Designing a minibinder against a Meloidogyne 4HBT domain-containing protein

The target is a 4HBT domain-containing protein from Meloidogyne, or possibly one domain of it: MTATLIDIVTTTALIATPQGRPGVSIDLTINYLAPAKLGETIIIDAWVNKLGKTLGYTSANIYRKSDNTKIVTALHTKAFPIGYNKLI

The starting minibinder is: MKIFIRILLPRPLSERERRRAARRLRRWYPRMRRRLRRMGIRIRRFRVEDPDGFIIVSAEDDSDHLEIVWRPRP

The predicted pose of the binder on its target:
């Protein structure tokens, strides 16, 4: 569940970025920093660290809304193979 | 569980850039919605708004919210 949600939100950040594209996932690292509690509200921040010609580097953090504790940090690298831009 | 999603942009977008981003996000939305539904996250209404130089993506549901804001990064 966490990995899929990170993939969705970081890809959305890429698409919101000028010249951004959805790309394909090639590396996803997730660090679980604190436990998530059932029924909690979470906030997910996602952003683009660097948008290159062939690679996009993105990040996400997940916070517990009640006390702003960071519970997850993640790095997601996406690739844009040659010719990919014509298909977006 | 309630999920608030914030998309952080590295700089403010021009009006043209916001319009183009909104078009890309609307095109992407059906795929995003399908994946979220498989996770049990339901979005009843999808809106892309651009007041004051940032794009807001919002969902009408009991618990789920998507928001895109400009935020300076280092």
């Amino acid at each position: 569940m966490t990995a899929t949600l990170i993939d969705i939100v970081t890809t959305t950040a890429l698409i919101a970025t000028p010249q951004g594209r959805p790309g394909v996932s090639i590396d996803l690292t997730i660090n679980y920093l604190a436990p998530a509690k059932l029924g909690e509200t979470i906030i997910i921040d996602a952003w683009v660290n660097k948008l290159g010609k062939t690679l996009g580097y993105t990040s996400a953090n997940i916070y517990r809304k009640s006390d702003n504790t960071k519970i997850v940090t993640a790095l997601h690298t996406k690739a844009f193979p040659i010719g990919y831009n014509k298909l977006i | 569980m309630k999920i608030f999603i914030r998309i952080l942009l590295p700089r403010p977008l021009s009006e043209r850039e916001r319009r183009r981003a909104a078009r890309r996000l609307r095109r992407w939305y059906p795929r995003m919605r399908r994946r979220l539904r498989r996770m049990g996250i339901r979005i009843r209404r999808f809106r892309v708004e651009d007041p004051d130089g940032f794009i807001i993506v919002s969902a009408e549901d009991d618990s789920d919210h998507l928001e895109i804001v400009w935020r300076p990064r280092p």

All structures here are predicted, and every effect rests on a computed score for the interface rather than a measurement.

1. The first design makes A21→L in the binder's first helix, where the alanine rests against target A16. It ranks about level with the starting design, which remains the baseline. Leucine still meets A16, while binder R24 gains contacts and binder L13 and L25 lose theirs, so the larger side chain may simply redistribute the packing.

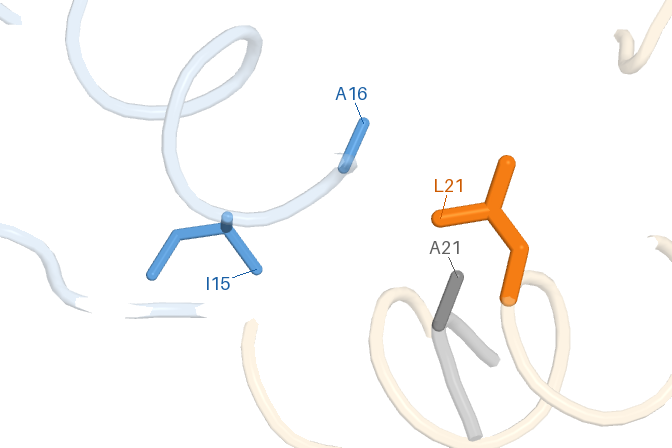
A21→L near target I15 and A16, with the old side chain in gray, the new one in orange and target residues in blue. Dashes in these pictures mark polar contacts in a single prediction; the text counts only contacts that most of the models share.

2. Next comes I7→F + L8→E + W28→N. On the binder's first strand, I7 touches target T12 and A13, and L8 touches target D45 and W47; on the helix, W28 covers target T11, I15 and P22. Predicted affinity is lower, and the substitutions are dropped. Phenylalanine adds target A16 and A46, but glutamate keeps only its backbone hydrogen bond to A46, and asparagine reaches only I15. Lost hydrophobic packing and a negative charge near D45 could both contribute.

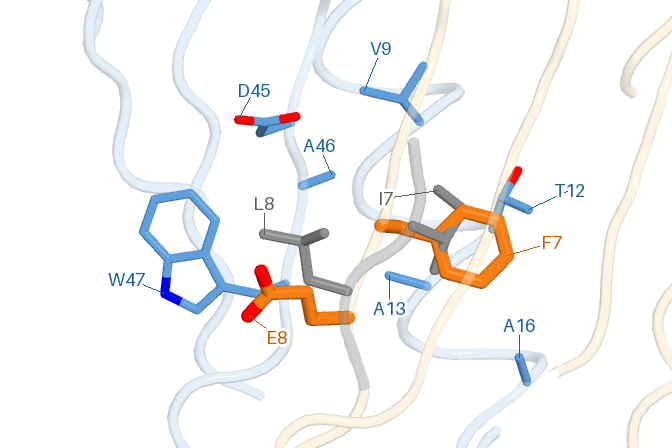
I7→F + L8→E among target T12, A13, A16, D45, A46 and W47.

3. F4→L changes a first-strand residue that lies against target T41, I43 and K65 and forms backbone hydrogen bonds with target I42 and I44. Predicted affinity hardly moves, so F4 stays. Leucine keeps all of these interactions, suggesting that the site does not require an aromatic ring.

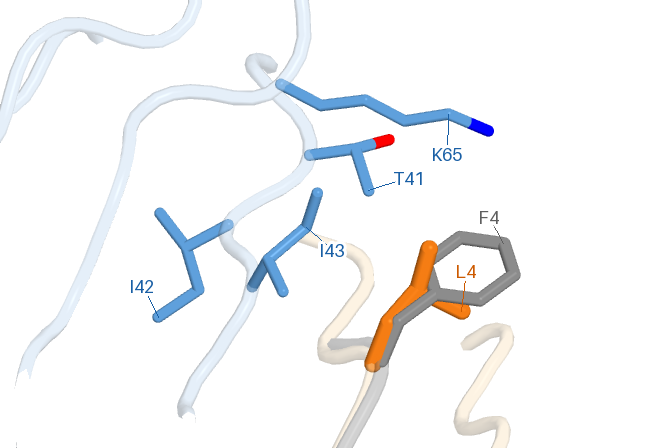
F4→L beside target T41, I42, I43 and K65.

4. F4→I + R20→E + W28→Y alters the same strand position, a helix arginine with no lasting target contact, and the tryptophan over target T11, I15 and P22. The design is comparable by the score and is not adopted. Isoleucine preserves the strand contacts, glutamate stays off the interface, and tyrosine holds T11 and I15 but misses P22. A smaller aromatic seems tolerable at position 28 in this combination.

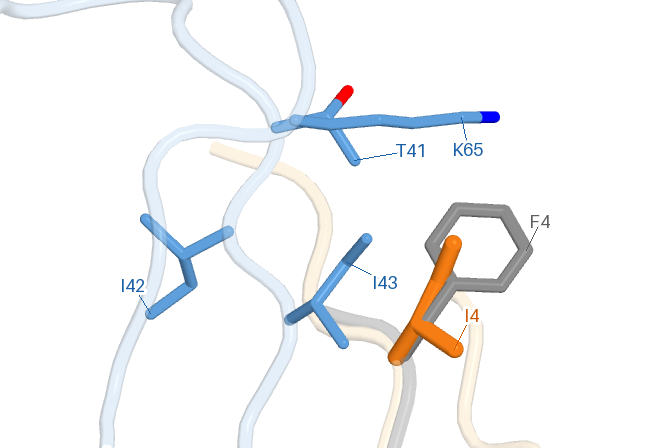
F4→I with target T41, I42, I43 and K65.

5. F4→I now appears alone, replacing the ring that meets target T41, I43 and K65. No real change in affinity is expected, and the baseline stands. Isoleucine has the same partners, while binder I3 gains target L5 and binder M32 loses target I8. Like leucine, it appears to supply enough hydrophobic surface here.

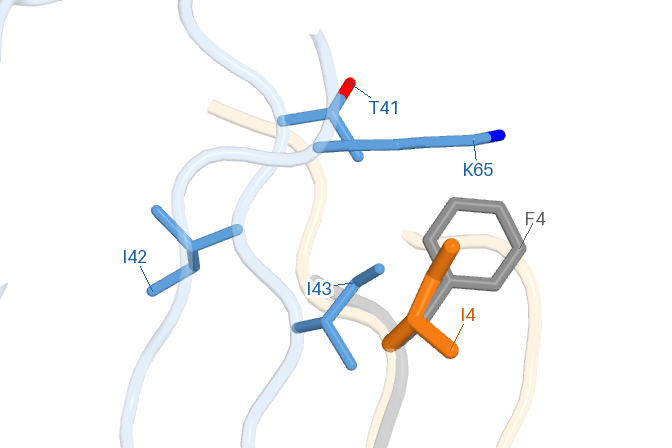
The single substitution F4→I near target T41, I43 and K65.

6. In W28→I + M39→I + R73→W, the tryptophan over target T11, I15 and P22 changes along with helix residue M39, which touches target M1, T4 and L5, and loop residue R73, which touches target W47. This is expected to be a weaker binder and is set aside. Binder I39 keeps its partners and binder W73 adds target V48 and N49, but binder I28 retains only I15. Losing the broad ring is the likeliest cause, though it is not tested alone.

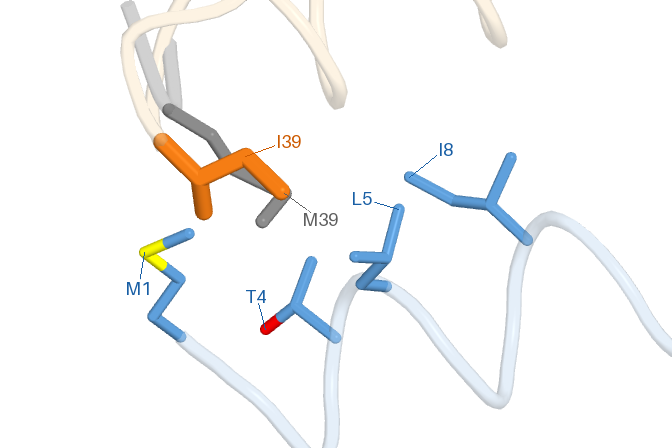
M39→I next to target M1, T4, L5 and I8.

7. I68→L + W70→P + R73→P reworks the binder's last strand and the loop after it. Of the old residues, only R73 has a steady partner, target W47. The design ranks better and becomes the baseline, carrying all three substitutions forward. Binder L68 just grazes target T2 and I42, binder P70 brushes target Y32, and the W47 contact disappears. These contacts do not explain the gain. Prolines restrict the backbone and may settle the tail, but no single substitution can take the credit.

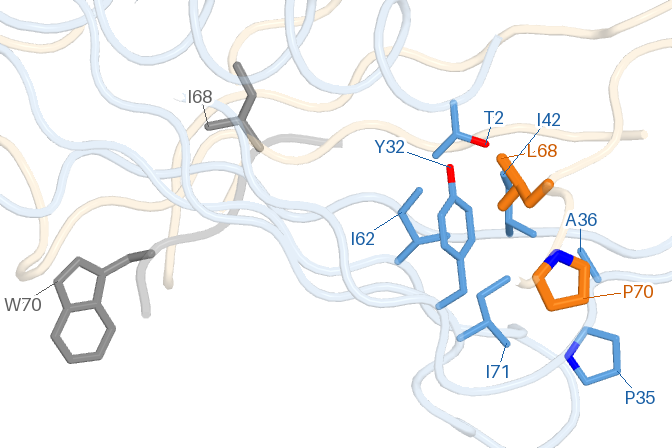
I68→L + W70→P near target T2, Y32 and I42, with the old binder laid onto the new pose.

8. L25→K replaces a helix leucine that sits against target I15 and A16. The substitution is expected to reduce affinity, so L25 is kept. Lysine makes no lasting contact with the target, and contacts gained elsewhere do not make up the difference. A charged side chain is probably a poor match for this nonpolar patch.

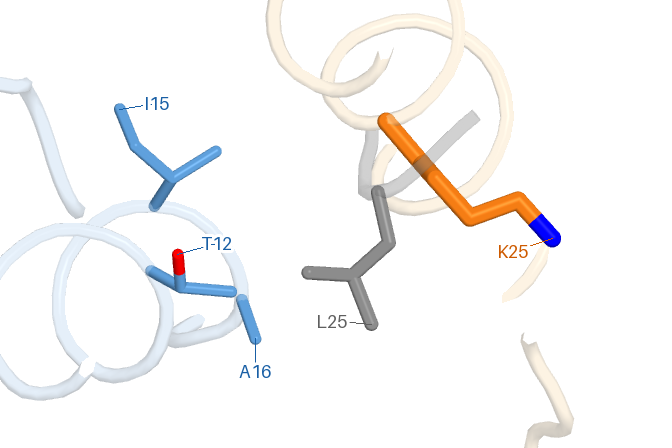
L25→K opposite target T12, I15 and A16.

9. L8→F + M32→D + L66→E involves the strand leucine on target D45 and W47, a helix methionine on target T12, and a last-strand leucine on target M1. The result is inferior by the score and is discarded. Phenylalanine loses W47, aspartate meets target I8 instead of T12, and glutamate leaves the target. Binder W28 also loses the packing and hydrogen bond it makes with T12 in the baseline. Placing acids at packing positions may be costly, although the three effects cannot be separated.

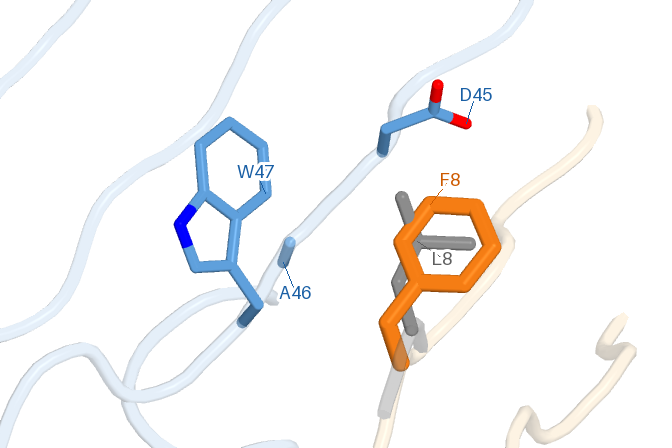
L8→F alongside target D45, A46 and W47.

10. R35→N changes a helix arginine that forms a salt bridge with target D7 and leans on target I8. Predicted affinity is essentially unchanged, and the baseline keeps R35. Asparagine still touches I8 but cannot form the salt bridge, which suggests that this charge pair contributes little.

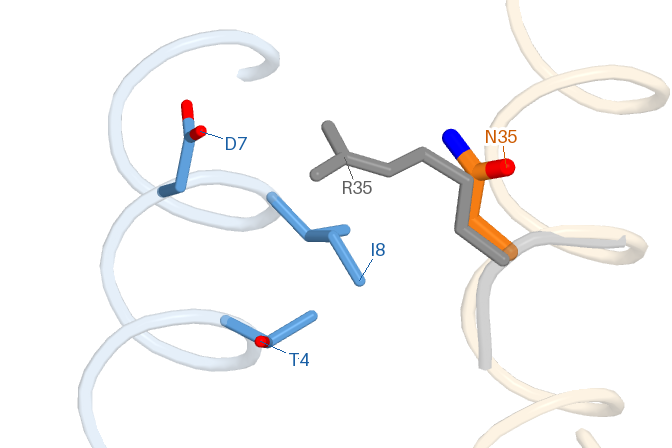
R35→N near target T4, D7 and I8.

11. The next design is M1→N + R24→S + L36→M. Binder M1 starts the first strand against target I42; on the helix, R24 hydrogen bonds to the backbone of target I15 and A16, and L36 touches target I8. It ranks alongside the baseline without replacing it. Asparagine shifts to target G39 and bonds to the backbone of target E40, serine only skims I15, and methionine stays on I8. Either the arginine's hydrogen bonds are dispensable or the other changes offset their loss.

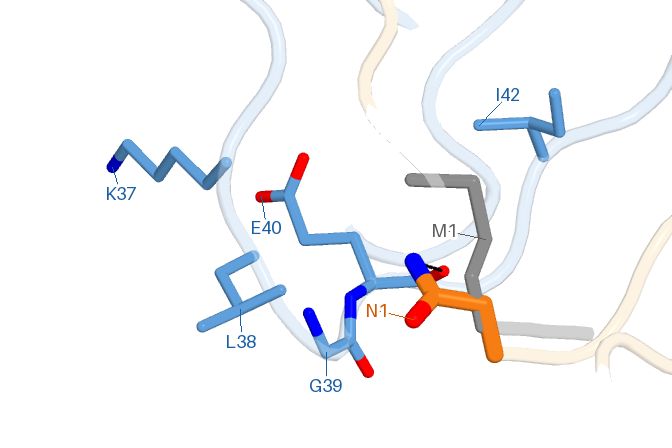
M1→N beside target G39, E40 and I42.

12. M1→R + L66→T + R71→Y replaces the methionine on target I42, the leucine on target M1, and a loop arginine without a steady partner. Expected affinity is similar, and nothing carries forward. The new arginine keeps I42, adds target G39 and E40, and hydrogen bonds to the backbone of target K37. Threonine loses touch with the target, and tyrosine scarcely reaches target Y32. These peripheral gains and losses may be small, or may cancel.

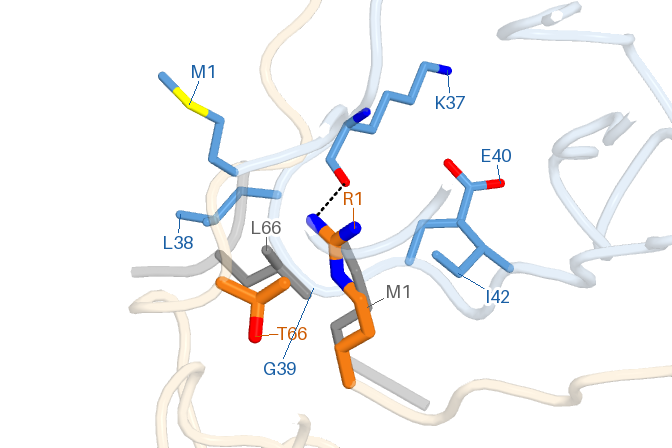
M1→R + L66→T with target M1, K37, G39, E40 and I42.

13. In K2→R + R35→M + V69→F, the strand lysine touches target T41 and pairs with the backbone of target I42, R35 engages target D7 and I8, and the loop valine lightly contacts target T2 and Y32. The score does not distinguish the design from the baseline, which stays. Arginine reproduces the lysine's contacts, methionine keeps I8, and phenylalanine finds no stable partner. Again the D7 salt bridge looks optional.

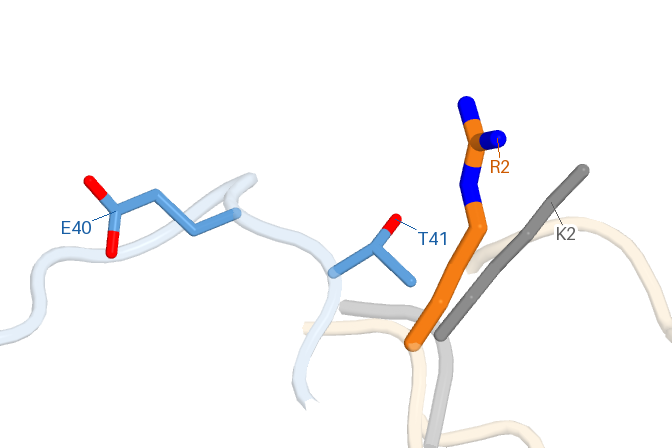
K2→R next to target E40 and T41.

14. F4→L + R6→N + R71→E changes two first-strand residues and the unengaged loop arginine. In this baseline F4 rests on target T41, while R6 lies along target I43 and forms a salt bridge with target D45. Predicted affinity stays about the same, so the design is not kept. Leucine touches target T41, I43 and K65, asparagine trades the salt bridge for a hydrogen bond to D45, and glutamate remains unengaged. Both strand positions retain their backbone hydrogen bonds, which may matter more than the charge at position 6.

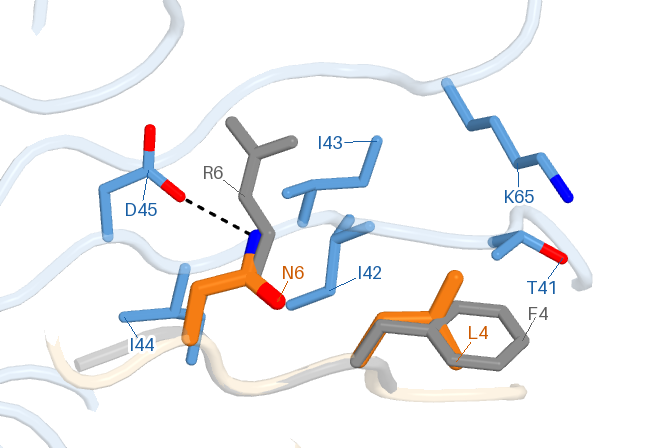
F4→L + R6→N along target T41, I43, D45 and K65.

15. M39→I is tested by itself, at the helix position facing target M1, T4 and L5. It is neutral by the score, and M39 remains. Isoleucine meets the same residues, so either hydrophobic side chain seems adequate. Although the baseline has since changed, this makes M39→I a less likely cause of the decline in design 6.

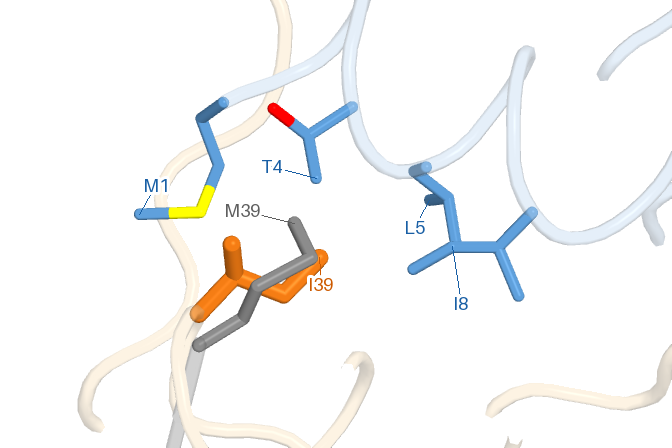
The single substitution M39→I facing target M1, T4, L5 and I8.

16. W28→Y + L68→I + P70→M revisits the helix and tail. Binder W28 now covers target T11, T12, I15 and P22 and hydrogen bonds to T12, whereas binder L68 and P70 make only glancing contacts. The design ranks worse and is dropped. Tyrosine loses T12 and P22, isoleucine has no steady contact, and methionine reaches target A16. Since tyrosine is tolerated in design 4, the cost may come from losing this baseline's T12 interactions, from disturbing the tail adopted in design 7, or both.

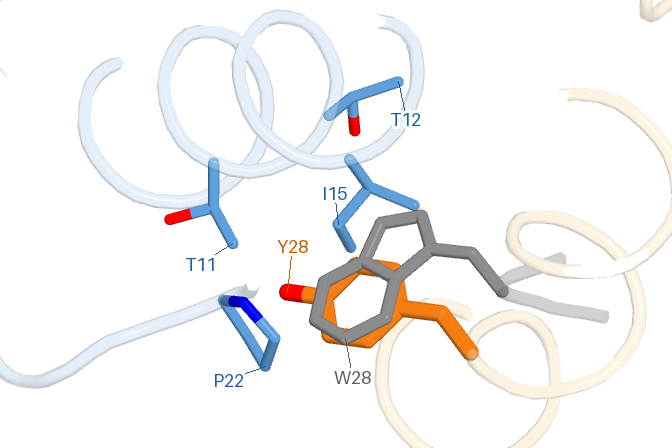
W28→Y over target T11, T12, I15 and P22.

17. F4→R returns to the strand residue that touches target T41 and pairs with the backbone of target I42 and I44. Predicted affinity is lower, so F4 is retained. Arginine keeps the backbone bonds but contacts target I43 in place of T41, and binder I5 loses its packing against target I44. Given that leucine and isoleucine are tolerated, the position probably prefers a nonpolar side chain, and a positive charge may sit poorly near target K65.

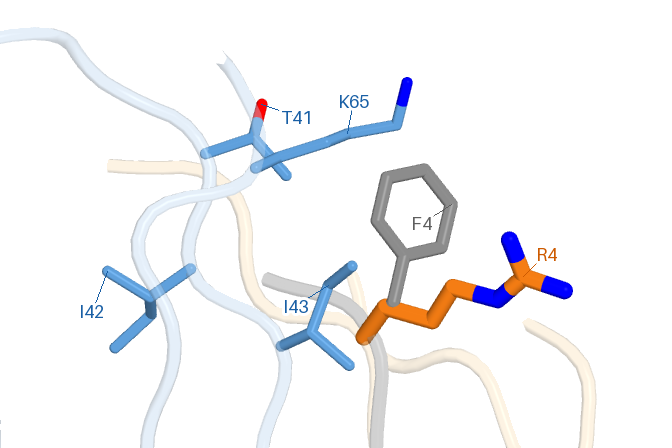
F4→R near target T41, I42, I43 and K65.

18. L36→I exchanges the helix leucine on target I8 for its isomer. Predicted affinity is much higher, and the design becomes the baseline. Isoleucine keeps I8 and also reaches target L5. Elsewhere, binder F4, L9 and L13 regain target K65, A16 and P18, respectively, while binder R35 loses its salt bridge with target D7. Isoleucine branches closer to the backbone, which may fit the L5 and I8 surface more closely and help seat the rest of the binder.

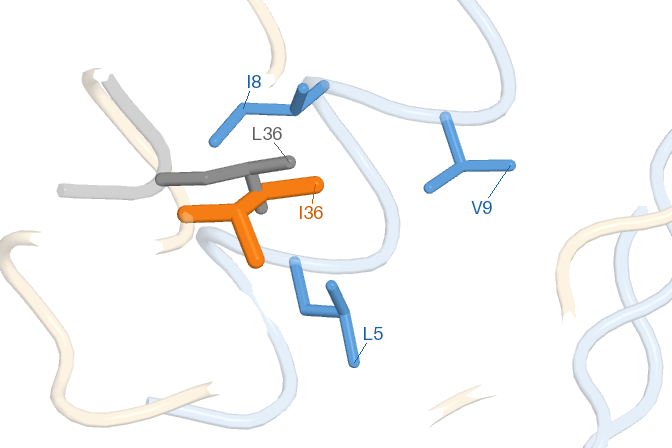
L36→I against target L5, I8 and V9.

The best design overall carries L36→I + I68→L + W70→P + R73→P. It ranks far better than the start, and its interface is predicted with confidence. Its sequence is: MKIFIRILLPRPLSERERRRAARRLRRWYPRMRRRIRRMGIRIRRFRVEDPDGFIIVSAEDDSDHLELVPRPPP

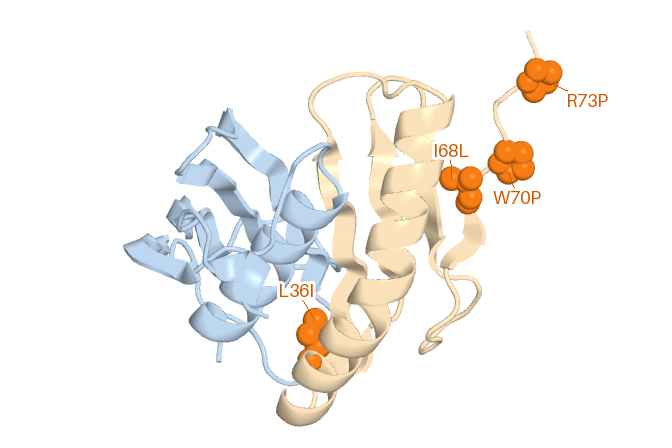
The whole final complex, with the target in pale blue, the binder in pale orange and the side chains that differ from the start as orange spheres.

The predictions favor a binder that pairs a strand with the target's strand and lays a hydrophobic helix face against the target's helix. Binder positions 2, 4, 6 and 8 make backbone hydrogen bonds to target I42, I44 and A46. Position 4 accepts phenylalanine, leucine or isoleucine, and leucine at position 8 reaches target W47. Positions 2 and 6 tolerate the other polar side chains tried there. Between them, binder I3, I5 and I7 supply nonpolar packing.

On the binder's helix, the favored arrangement is leucine at 25 near target A16, tryptophan at 28 across target T11, T12, I15 and P22, methionine at 32 on target I8 and T12, and methionine or isoleucine at 39. Shape appears especially important at position 36, where isoleucine against target L5 and I8 gives the only predicted gain traceable to a single substitution. In the binder's tail, L68, P70 and P73 are favored as a group despite making little direct contact.

The predictions argue against charge at the binder's packing positions, most clearly lysine at 25 and arginine at 4, and less certainly acids at 8 and 32. Smaller, nonaromatic residues at 28 also look unfavorable, though they appear only alongside other substitutions. The salt bridges to target D7 and D45 seem replaceable, and extra contacts from the binder's first residue bring no evident gain, so predicted affinity appears to depend mainly on well-fitted hydrophobic side chains around an intact strand pairing.